Mutating a nanobody against an ArsR family regulator

The target is an ArsR family transcriptional regulator from Mesorhizobium.

Target sequence: MNLSQLSSDLDKAFASLADPTRRAILERLTHEGEVAVGELAERFPTSLTAVIKHIDVLCDAGLVRRTRRGRNVCCSLVPAPMAEAKAWLERNLAFWNSSFDRLGEIVDGDKE

Starting nanobody, numbered sequentially along the chain: QVQLVESGGGVVQPGRSLRLSCAASGSTDSIEVMGWYRQAPGKQRELVASINVGYGRPNYADSVKGRFTISRDNSKNTMYLQMNSLKPEDTAVYYCYAIVLEDDDGGYVESVEYWGQGTQVTVSS

The predicted pose of the binder on its target:
């Protein structure tokens, strides 16, 4: 995967997370593994149409996949794109934590 | 593949009723949602009503709640929209739509939307 494709995938991942319903869908899939589309829709105060469109956004971002199980269609997580978003966040948090730690050492050293 | 054919549009006076029908044919076993959008001149399509195939409740736009009723006859693969107490602002082309969850060639399932050709509803004196 080239750098341009990786950046595009990261953008889709973060954009897909900018919605509380989509985050709740991901949290449920994290805990339950695989959940039928109709069952997901019953857990939210919105229509099945709206839930399907949320799932479409998550699938387009590569975070969720749908598979047929008999007459049901089920959703599950695809972990790789989330891992890249996590890595990006961890690198930036490490920078800020490291900067605060260095500032603390300077202050402590001054106090002797 | 799914084909959708609307009927029942027309010209009526304010306060009157119309009933729209949408007949679905083709690979209808995989339809998850059927519903109606409408588009007034110069405006974007807006959701009017939808119904889950099998389970769940109908869903309505706020502007039509209490006046419109969506229903489905599973034995005929036909969906209906009963439109009561029609107002001039209901004037639009009404489109039947369906959301189908279809297998793709990778062993997964994709969401596909199918649309009818539209039927004109005009509410005027």
């Amino acid at each position: 995967m080239n750098l341009s494709q990786l950046s595009s995938d990261l953008d889709k991942a973060f954009a897909s997370l900018a919605d509380p319903t989509r985050r709740a869908i991901l949290e449920r899939l994290t805990h339950e593994g695989e959940v039928a589309v109709g069952e997901l829709a019953e857990r939210f105060p919105t229509s099945l149409t709206a839930v399907i469109k949320h799932i479409d956004v998550l699938c387009d971002a590569g975070l969720v996949r749908r598979t047929r199980r008999g007459r049901n269609v089920c959703c599950s997580l695809v972990p790789a794109p989330m891992a890249e978003a996590k890595a990006w966040l961890e690198r930036n948090l490490a920078f800020w934590n490291s900067s605060f730690d260095r500032l603390g050492e300077i202050v402590d050293g001054d106090k002797e | 593949q799914v084909q959708l054919v609307e009927s029942g549009g027309g010209v009526v006076q304010p306060g009157r009723s119309l009933r729209l029908s949408c007949a679905a044919s083709g690979s209808t076993d995989s339809i998850e949602v059927m519903g109606w959008y409408r588009q007034a001149p110069g405006k974007q399509r807006e959701l009017v009503a939808s119904i889950n195939v099998g389970y769940g409740r109908p869903n309505y736009a706020d502007s039509v709640k209490g006046r419109f009723t969506i229903s489905r006859d599973n034995s005929k693969n036909t969906m209906y929209l009963q439109m009561n107490s029609l107002k001039p602002e209901d004037t639009a082309v009404y489109y039947c739509y369906a959301i189908v969850l279809e297998d793709d060639d990778g062993g997964y399932v994709e969401s596909v939307e199918y649309w009818g050709q539209g039927t004109q509803v005009t509410v005027s004196s």

All structures and binding effects here are computed, and none has been tested experimentally.

The first variant changes V to D at position 33, in CDR1, and predicted binding is about the same. The binder's V33 rests against target L48. Aspartate keeps that contact and adds hydrogen bonds to the side chain and backbone of target T49. The cost of taking a charged group out of water may cancel the gain. The starting design remains the parent.

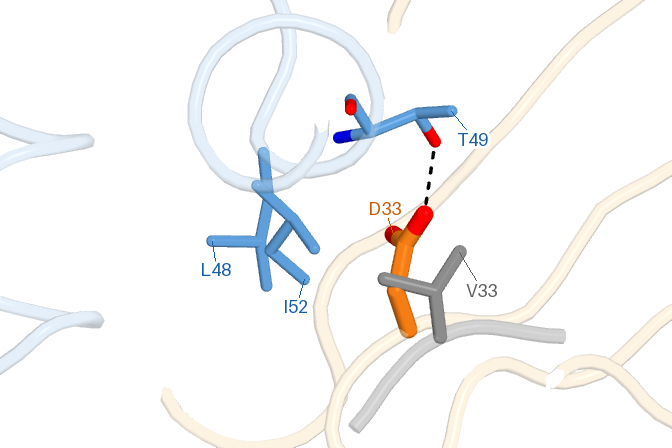
V to D at position 33 beside target L48, T49 and I52, with the old side chain in gray, the new one in orange and the target's residues in blue. In every panel, a dashed line is a polar contact in that particular model; the text counts only contacts that most of the models share.

With G to R at position 107, in CDR3, the modelled interface deteriorates. The glycine only grazes target T67, and the arginine variant has no reliable docked structure to inspect. Positive charge near the target's R65, R66 and R68 could be unwelcome, or the loop may need glycine's flexibility. G107 stays.

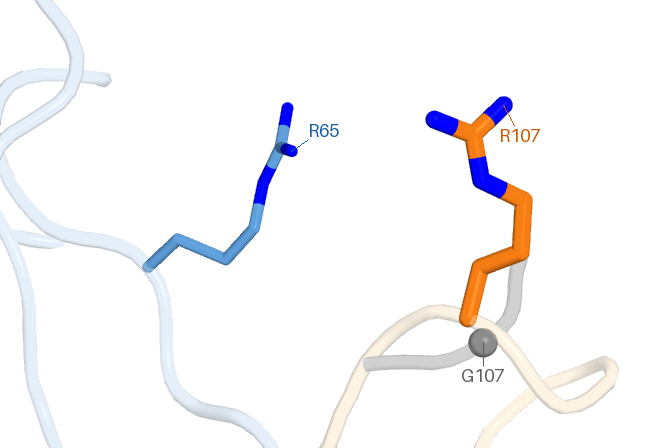
G to R at position 107, with target R65.

The next variant combines N to H at position 52, Y to D at position 97 and S to R at position 111. It comes out far behind in the prediction. In the parent, N52 of CDR2 lies against target L48, while Y97 and S111 of CDR3 hydrogen-bond to target T49 and D56. The variant cannot be placed on the target with confidence, and no single mutation can be blamed. All three are dropped.

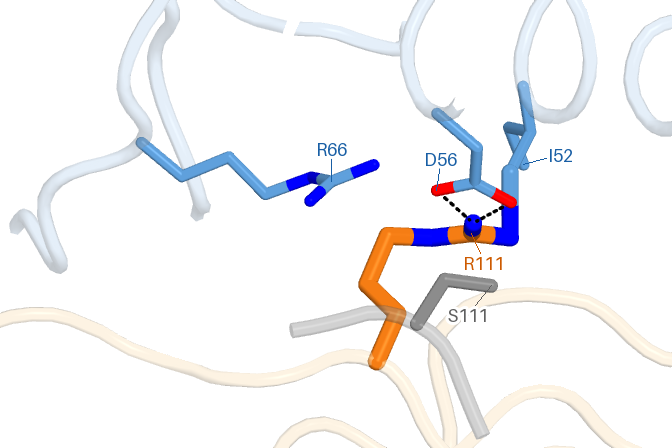
S to R at position 111, with target I52, D56 and R66.

Changing S to D at position 50, in CDR2, gives a variant predicted to bind more tightly. Serine hardly reaches target T49, whereas aspartate hydrogen-bonds to both its side chain and its backbone. T49 lies near the start of a helix, where free backbone NH groups make good partners for a carboxylate, which probably explains the gain. Although the binder's Y108 loses its packing against target T67, this variant becomes the parent.

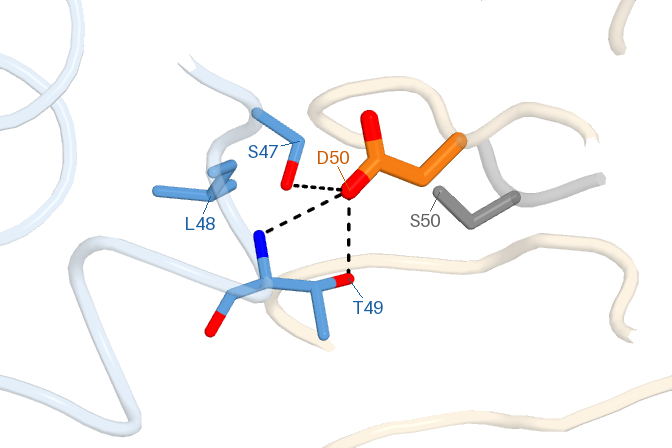
S to D at position 50, with target S47, L48 and T49.

For Y to N at position 55, also in CDR2, the predicted effect is positive. Tyrosine has no consistent contact with the target, and asparagine merely brushes target E42. Meanwhile the binder's D50 loses its bond to the backbone of target T49, and Y97 stops packing against that threonine. The contacts do not explain the improvement. N55 joins D50 in the parent.

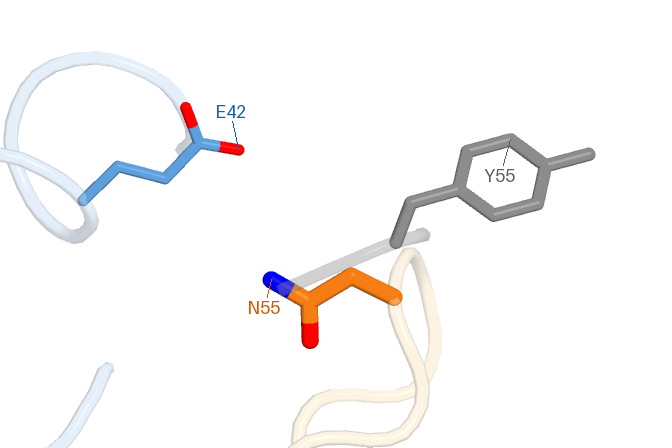
Y to N at position 55, with target E42.

V to L at position 33 is strongly disfavored by the calculation. Leucine keeps the contact with target L48 and extends to I52. Elsewhere, the binder's D50 and Y97 recover their lost contacts with target T49 and N55 bonds to target E42, while I99 loses its packing against T49. These mostly added contacts give no clear reason for the decline. Since the smaller aspartate is tolerated, leucine may be too bulky here. The parent keeps V33.

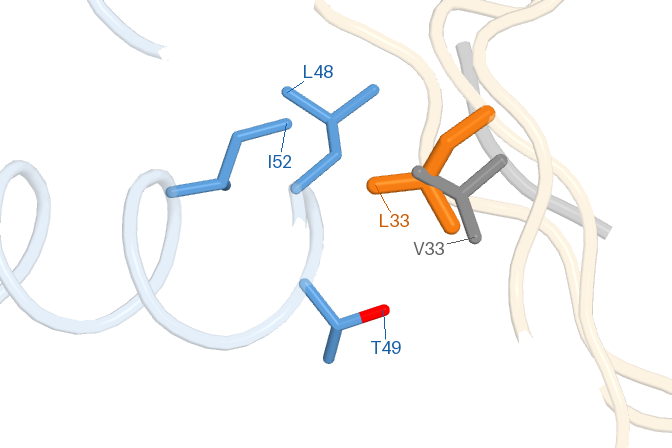
V to L at position 33, with target L48, T49 and I52.

A variant with V to L at position 33, D to T at position 50 and G to N at position 107 is predicted to bind much more weakly. The binder's L33 lies against target L48 and T49, and N107 just grazes target R66. Threonine at position 50 fails to keep aspartate's hydrogen bond to target T49, and the binder's Y97 and I99 lose their hydrogen bond and packing there, respectively. The weakened hold on T49 may contribute, but L33 alone already carries a large predicted penalty. The parent is unchanged.

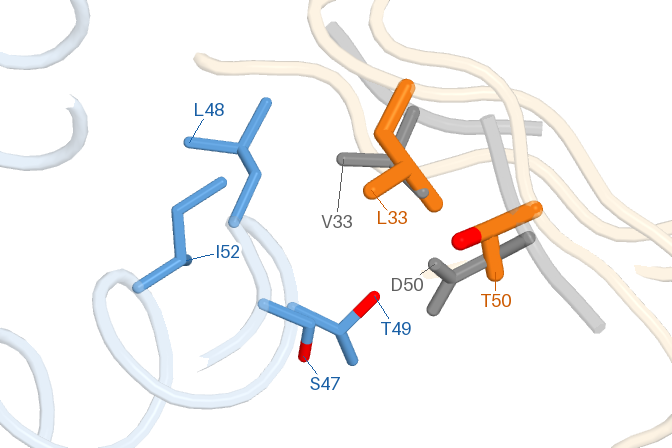
V to L at position 33 and D to T at position 50, with target S47, L48, T49 and I52.

L to F at position 101, in CDR3, leaves the prediction essentially level. Leucine packs against target V37 and V73 and makes a backbone hydrogen bond to R68. The phenyl ring preserves this arrangement and also reaches target I52 and R66. The binder's D50 gains bonds to the backbone of target L48 and T49, while D103 stops packing against target R68. The hydrophobic patch seems to accept either side chain, and L101 stays for now.

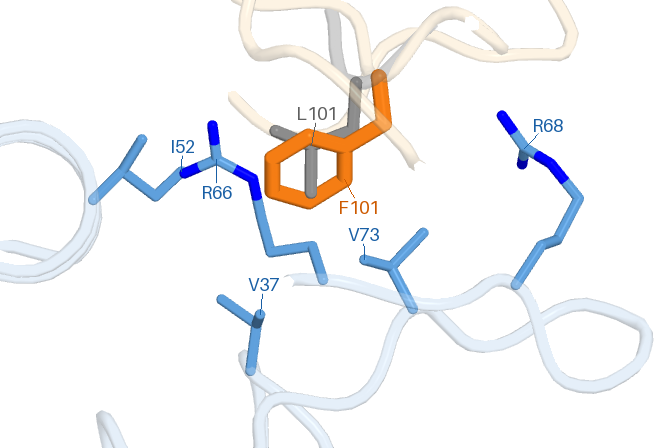
L to F at position 101, with target V37, I52, R66, R68 and V73.

After V to W at position 109, in CDR3, the design falls behind in the prediction. Valine lies along the target strand at R66, T67 and R68, also touches V73, and pairs backbone to backbone with R66. Tryptophan covers the same residues and retains a bond to R66, but the backbone pairing is gone. Target R68 also loses its hydrogen bond with the binder's L101 and its salt bridge with D103. The large ring probably pushes the loop off the strand, outweighing new contacts at the binder's D50. It is not kept.

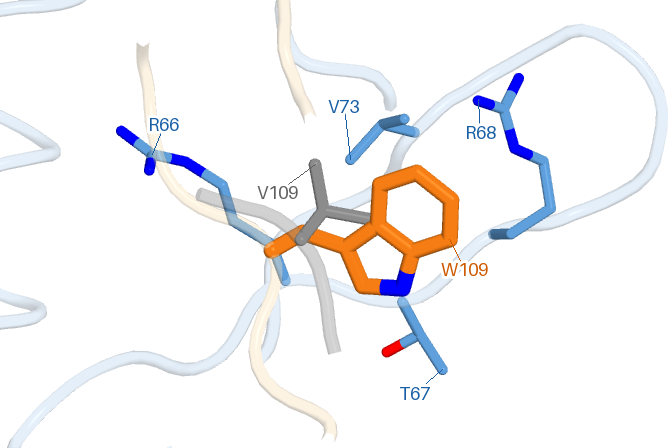
V to W at position 109, with target R66, T67, R68 and V73.

With S to W at position 111, the modelled interface deteriorates sharply. Serine's hydrogen bond to target D56 gives way to broad packing against target V37, I52, I55, D56, R66 and V73. At the same time, the binder's L101 loses its contact with target V37 and its backbone bond to R68. Tryptophan appears to compete for space that L101 already uses, so touching more of the target does not help. S111 is retained.

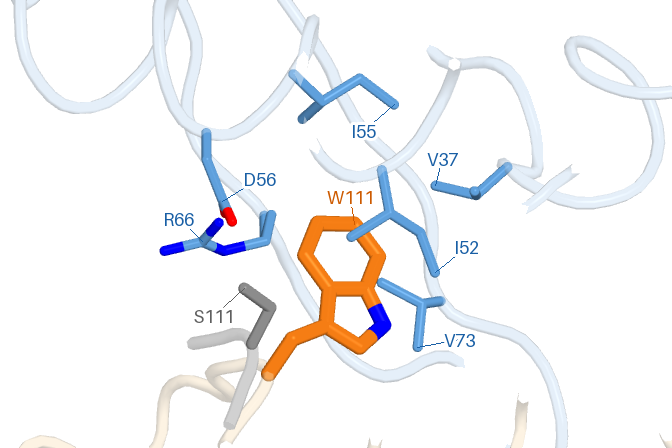
S to W at position 111, with target V37, I52, I55, D56, R66 and V73.

Next come N to F at position 55, L to A at position 101 and E to Q at position 102, and the predicted effect is strongly negative. In the parent, N55 and E102 only skim target E42 and R68, while L101 covers target V37 and V73. No dependable complex emerges for the variant. Alanine could leave that hydrophobic patch unfilled, though its effect cannot be separated from the others. None is carried forward.

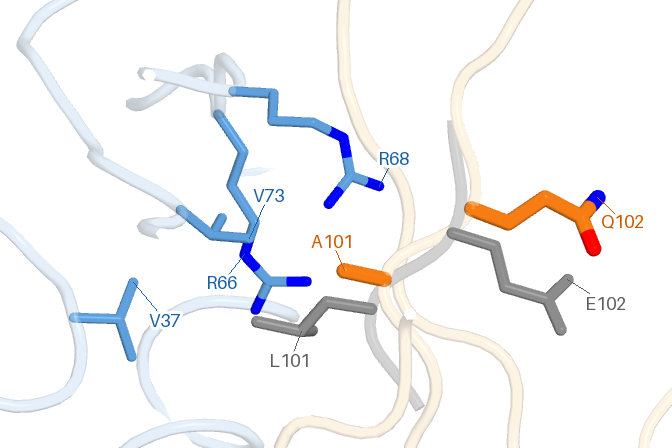
L to A at position 101 and E to Q at position 102, with target V37, R66, R68 and V73.

Reverting D to S at position 50 yields a variant predicted to bind more weakly. The hydrogen bond to target T49 disappears, and serine makes only glancing contact with S47 and T49. This mirrors the earlier gain and suggests that the carboxylate still matters with N55 present. D50 stays.

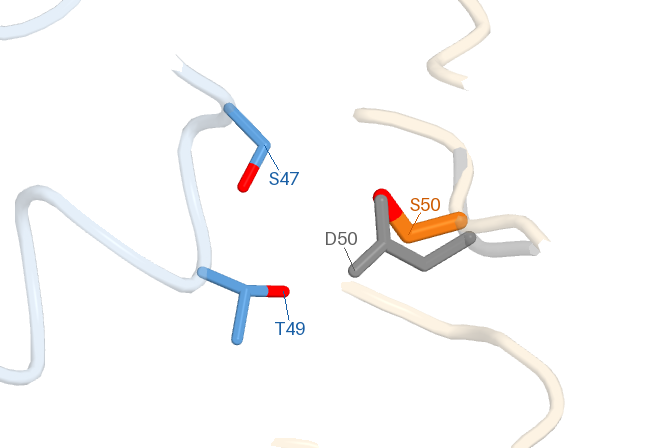
D to S at position 50, with target S47 and T49.

Together, S to D at position 30, L to F at position 101 and V to Q at position 109 come out ahead in the prediction. In CDR1, S30 has no lasting contact, but D30 forms a salt bridge with target R68, while the binder's D103 loses its own. F101 again extends the hydrophobic contact to target I52 and R66. Q109 preserves valine's packing and backbone pairing with target R66, and its amide offers a new hydrogen bond to R68. The binder's D50 also gains bonds to the backbone of target L48 and T49. F101 alone made little difference, so the polar contacts around R68 are a plausible source of the gain, but neither D30 nor Q109 is isolated. All three enter the parent.

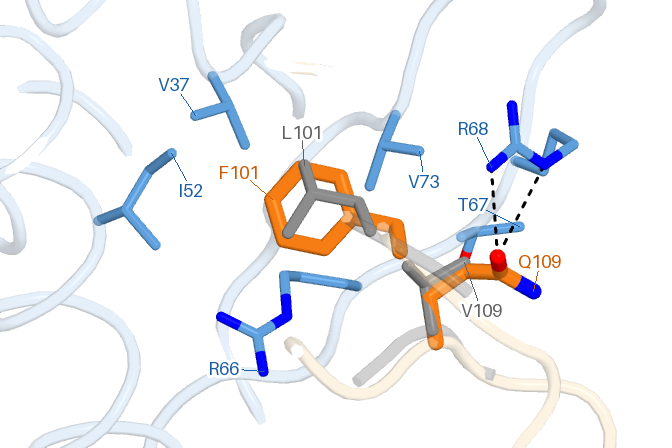
V to Q at position 109 and L to F at position 101, with target V37, I52, R66, T67, R68 and V73.

D to E at position 29, in CDR1, makes no appreciable difference to predicted binding. Neither side chain holds a contact with the target, and the charge is unchanged, so the interface has little to respond to. The parent keeps D29.

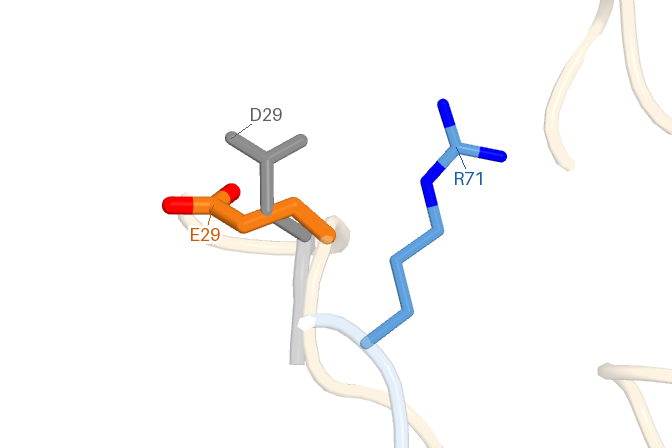
D to E at position 29, with target R71.

The combination of D to Y at position 29, Y to T at position 97 and Y to W at position 108 is about even with the parent in the calculation. Y29 brushes target R71. T97 gives up tyrosine's hydrogen bond and packing at target T49, while the binder's L47 now packs there. W108 still rests on target R65, but lacks tyrosine's hydrogen bond to it and its contact with R66. Either the lost contacts matter little or the changes offset one another. The variant is not adopted.

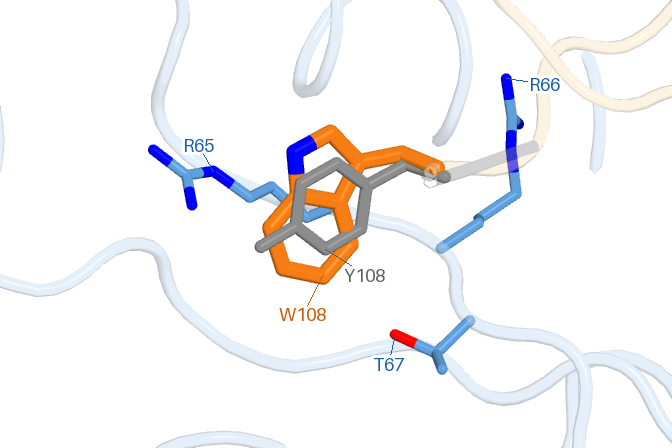
Y to W at position 108, with target R65, R66 and T67.

D to K at position 30, R to P at position 57 and I to D at position 99 are together heavily disfavored by the calculation. K30 has a backbone hydrogen bond to target R68 but cannot replace the salt bridge. P57, in CDR2, still touches target E42 but loses arginine's salt bridge to it. D99, in CDR3, puts a charge against the hydrophobic target I52, where isoleucine sat before. The nanobody shifts on the target, and although its E32 finds a salt bridge with target R66, its D50 loses the bonds to target T49 and its N52 leaves target L48. Any of the three could contribute, and all are discarded.

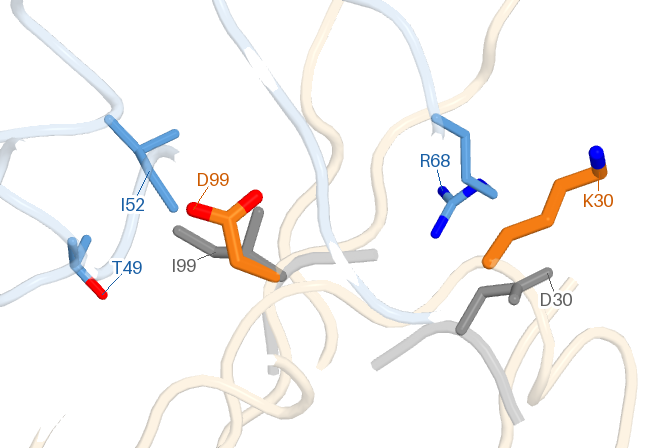
I to D at position 99 and D to K at position 30, with target T49, I52 and R68.

With Y to F at position 97, predicted binding holds steady. The ring still packs against target T49, and only the hydroxyl's hydrogen bond is lost. That bond seems dispensable, in keeping with the level result for the variant containing T97. Y97 remains in the parent.

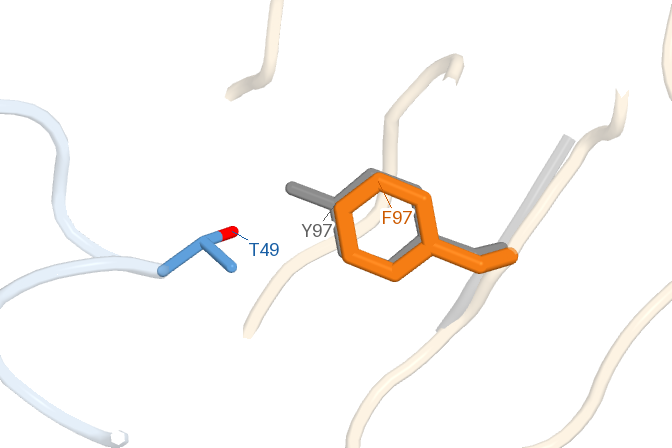
Y to F at position 97, with target T49.

For D to Y at position 50, the predicted effect is large and negative. Aspartate sits against target S47, bonding to the backbone of L48 and T49 and to the T49 side chain. The tyrosine variant has no trustworthy binding arrangement. A bulky, neutral ring probably neither fits here nor reproduces the carboxylate's bonds. D50 is kept.

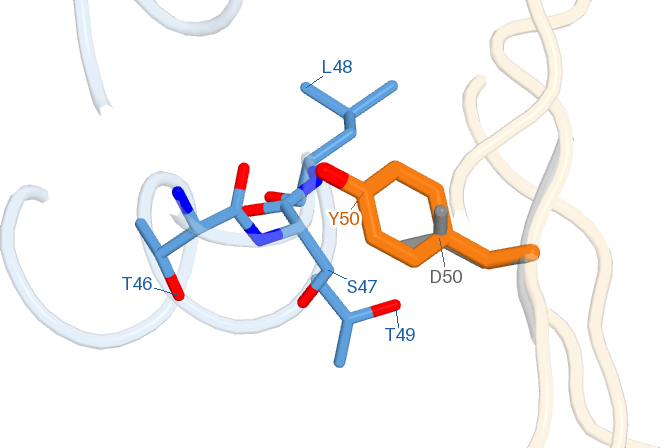
D to Y at position 50, with the variant laid onto the parent's pose beside target T46, S47, L48 and T49.

Reverting D to S at position 50, F to L at position 101 and Q to V at position 109 puts the design far behind in the prediction. S50 loses the hydrogen bonds to target L48 and T49, L101 no longer reaches target I52 or R66, and V109 lacks glutamine's extra bond to target R68. The binder's D103 regains its salt bridge with R68 and I99 packs on target T49 again, apparently without making up the loss. The serine reversion is already unfavorable alone, but each mutation's share here is unknown. The parent stands.

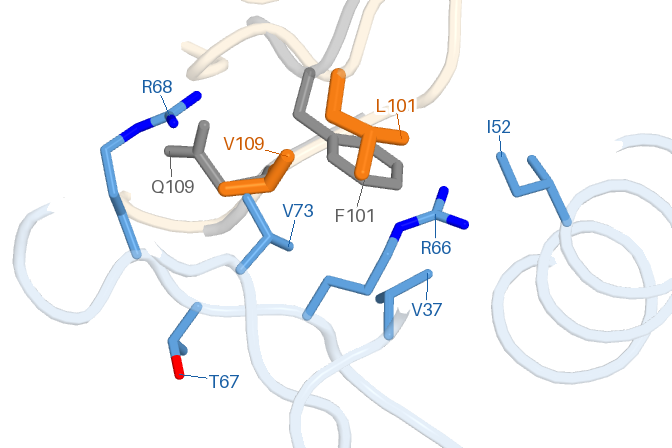
Q to V at position 109 and F to L at position 101, with target V37, I52, R66, T67, R68 and V73.

The best design overall carries D30, D50, N55, F101 and Q109. It is predicted to bind far more tightly than the starting nanobody, with a confidently modelled interface.

Final sequence: QVQLVESGGGVVQPGRSLRLSCAASGSTDDIEVMGWYRQAPGKQRELVADINVGNGRPNYADSVKGRFTISRDNSKNTMYLQMNSLKPEDTAVYYCYAIVFEDDDGGYQESVEYWGQGTQVTVSS

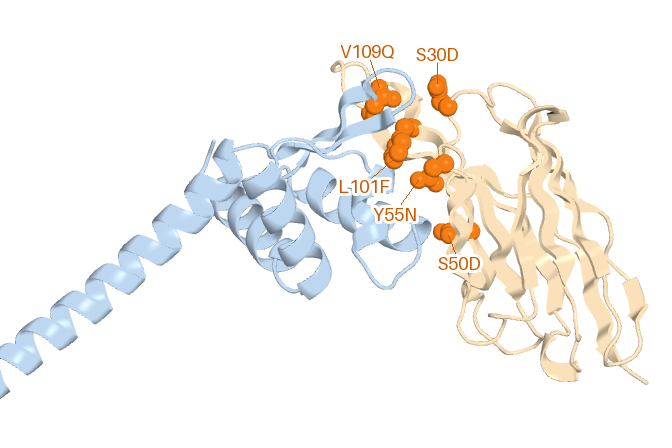
The whole final complex, with the target in pale blue, the binder in pale orange and the side chains that differ from the start as orange spheres.

Against this target, the predictions most clearly favor aspartate at binder position 50, bonding to the start of the helix at target L48 and T49. Serine and tyrosine do worse there. They also favor leucine or phenylalanine at binder position 101, over target V37 and V73, and a residue at 109 that preserves backbone pairing with target R66, as valine and glutamine do. D30 and Q109 give target R68 polar partners, though their benefit is seen only in combination. N55 is preferred to tyrosine for reasons the contacts leave unclear.

The favored design also keeps a compact V33 against target L48, a hydrophobic I99 against target I52 and a small, polar S111 bonded to target D56. Its R57 and E113 form salt bridges with target E42 and K53, neither tested on its own. Binder positions 29 and 97 appear tolerant of conservative changes. The predictions argue against leucine at binder position 33, arginine at 107 and tryptophan at 109 or 111, and against added bulk that disturbs the hydrogen bonds along the target's strand.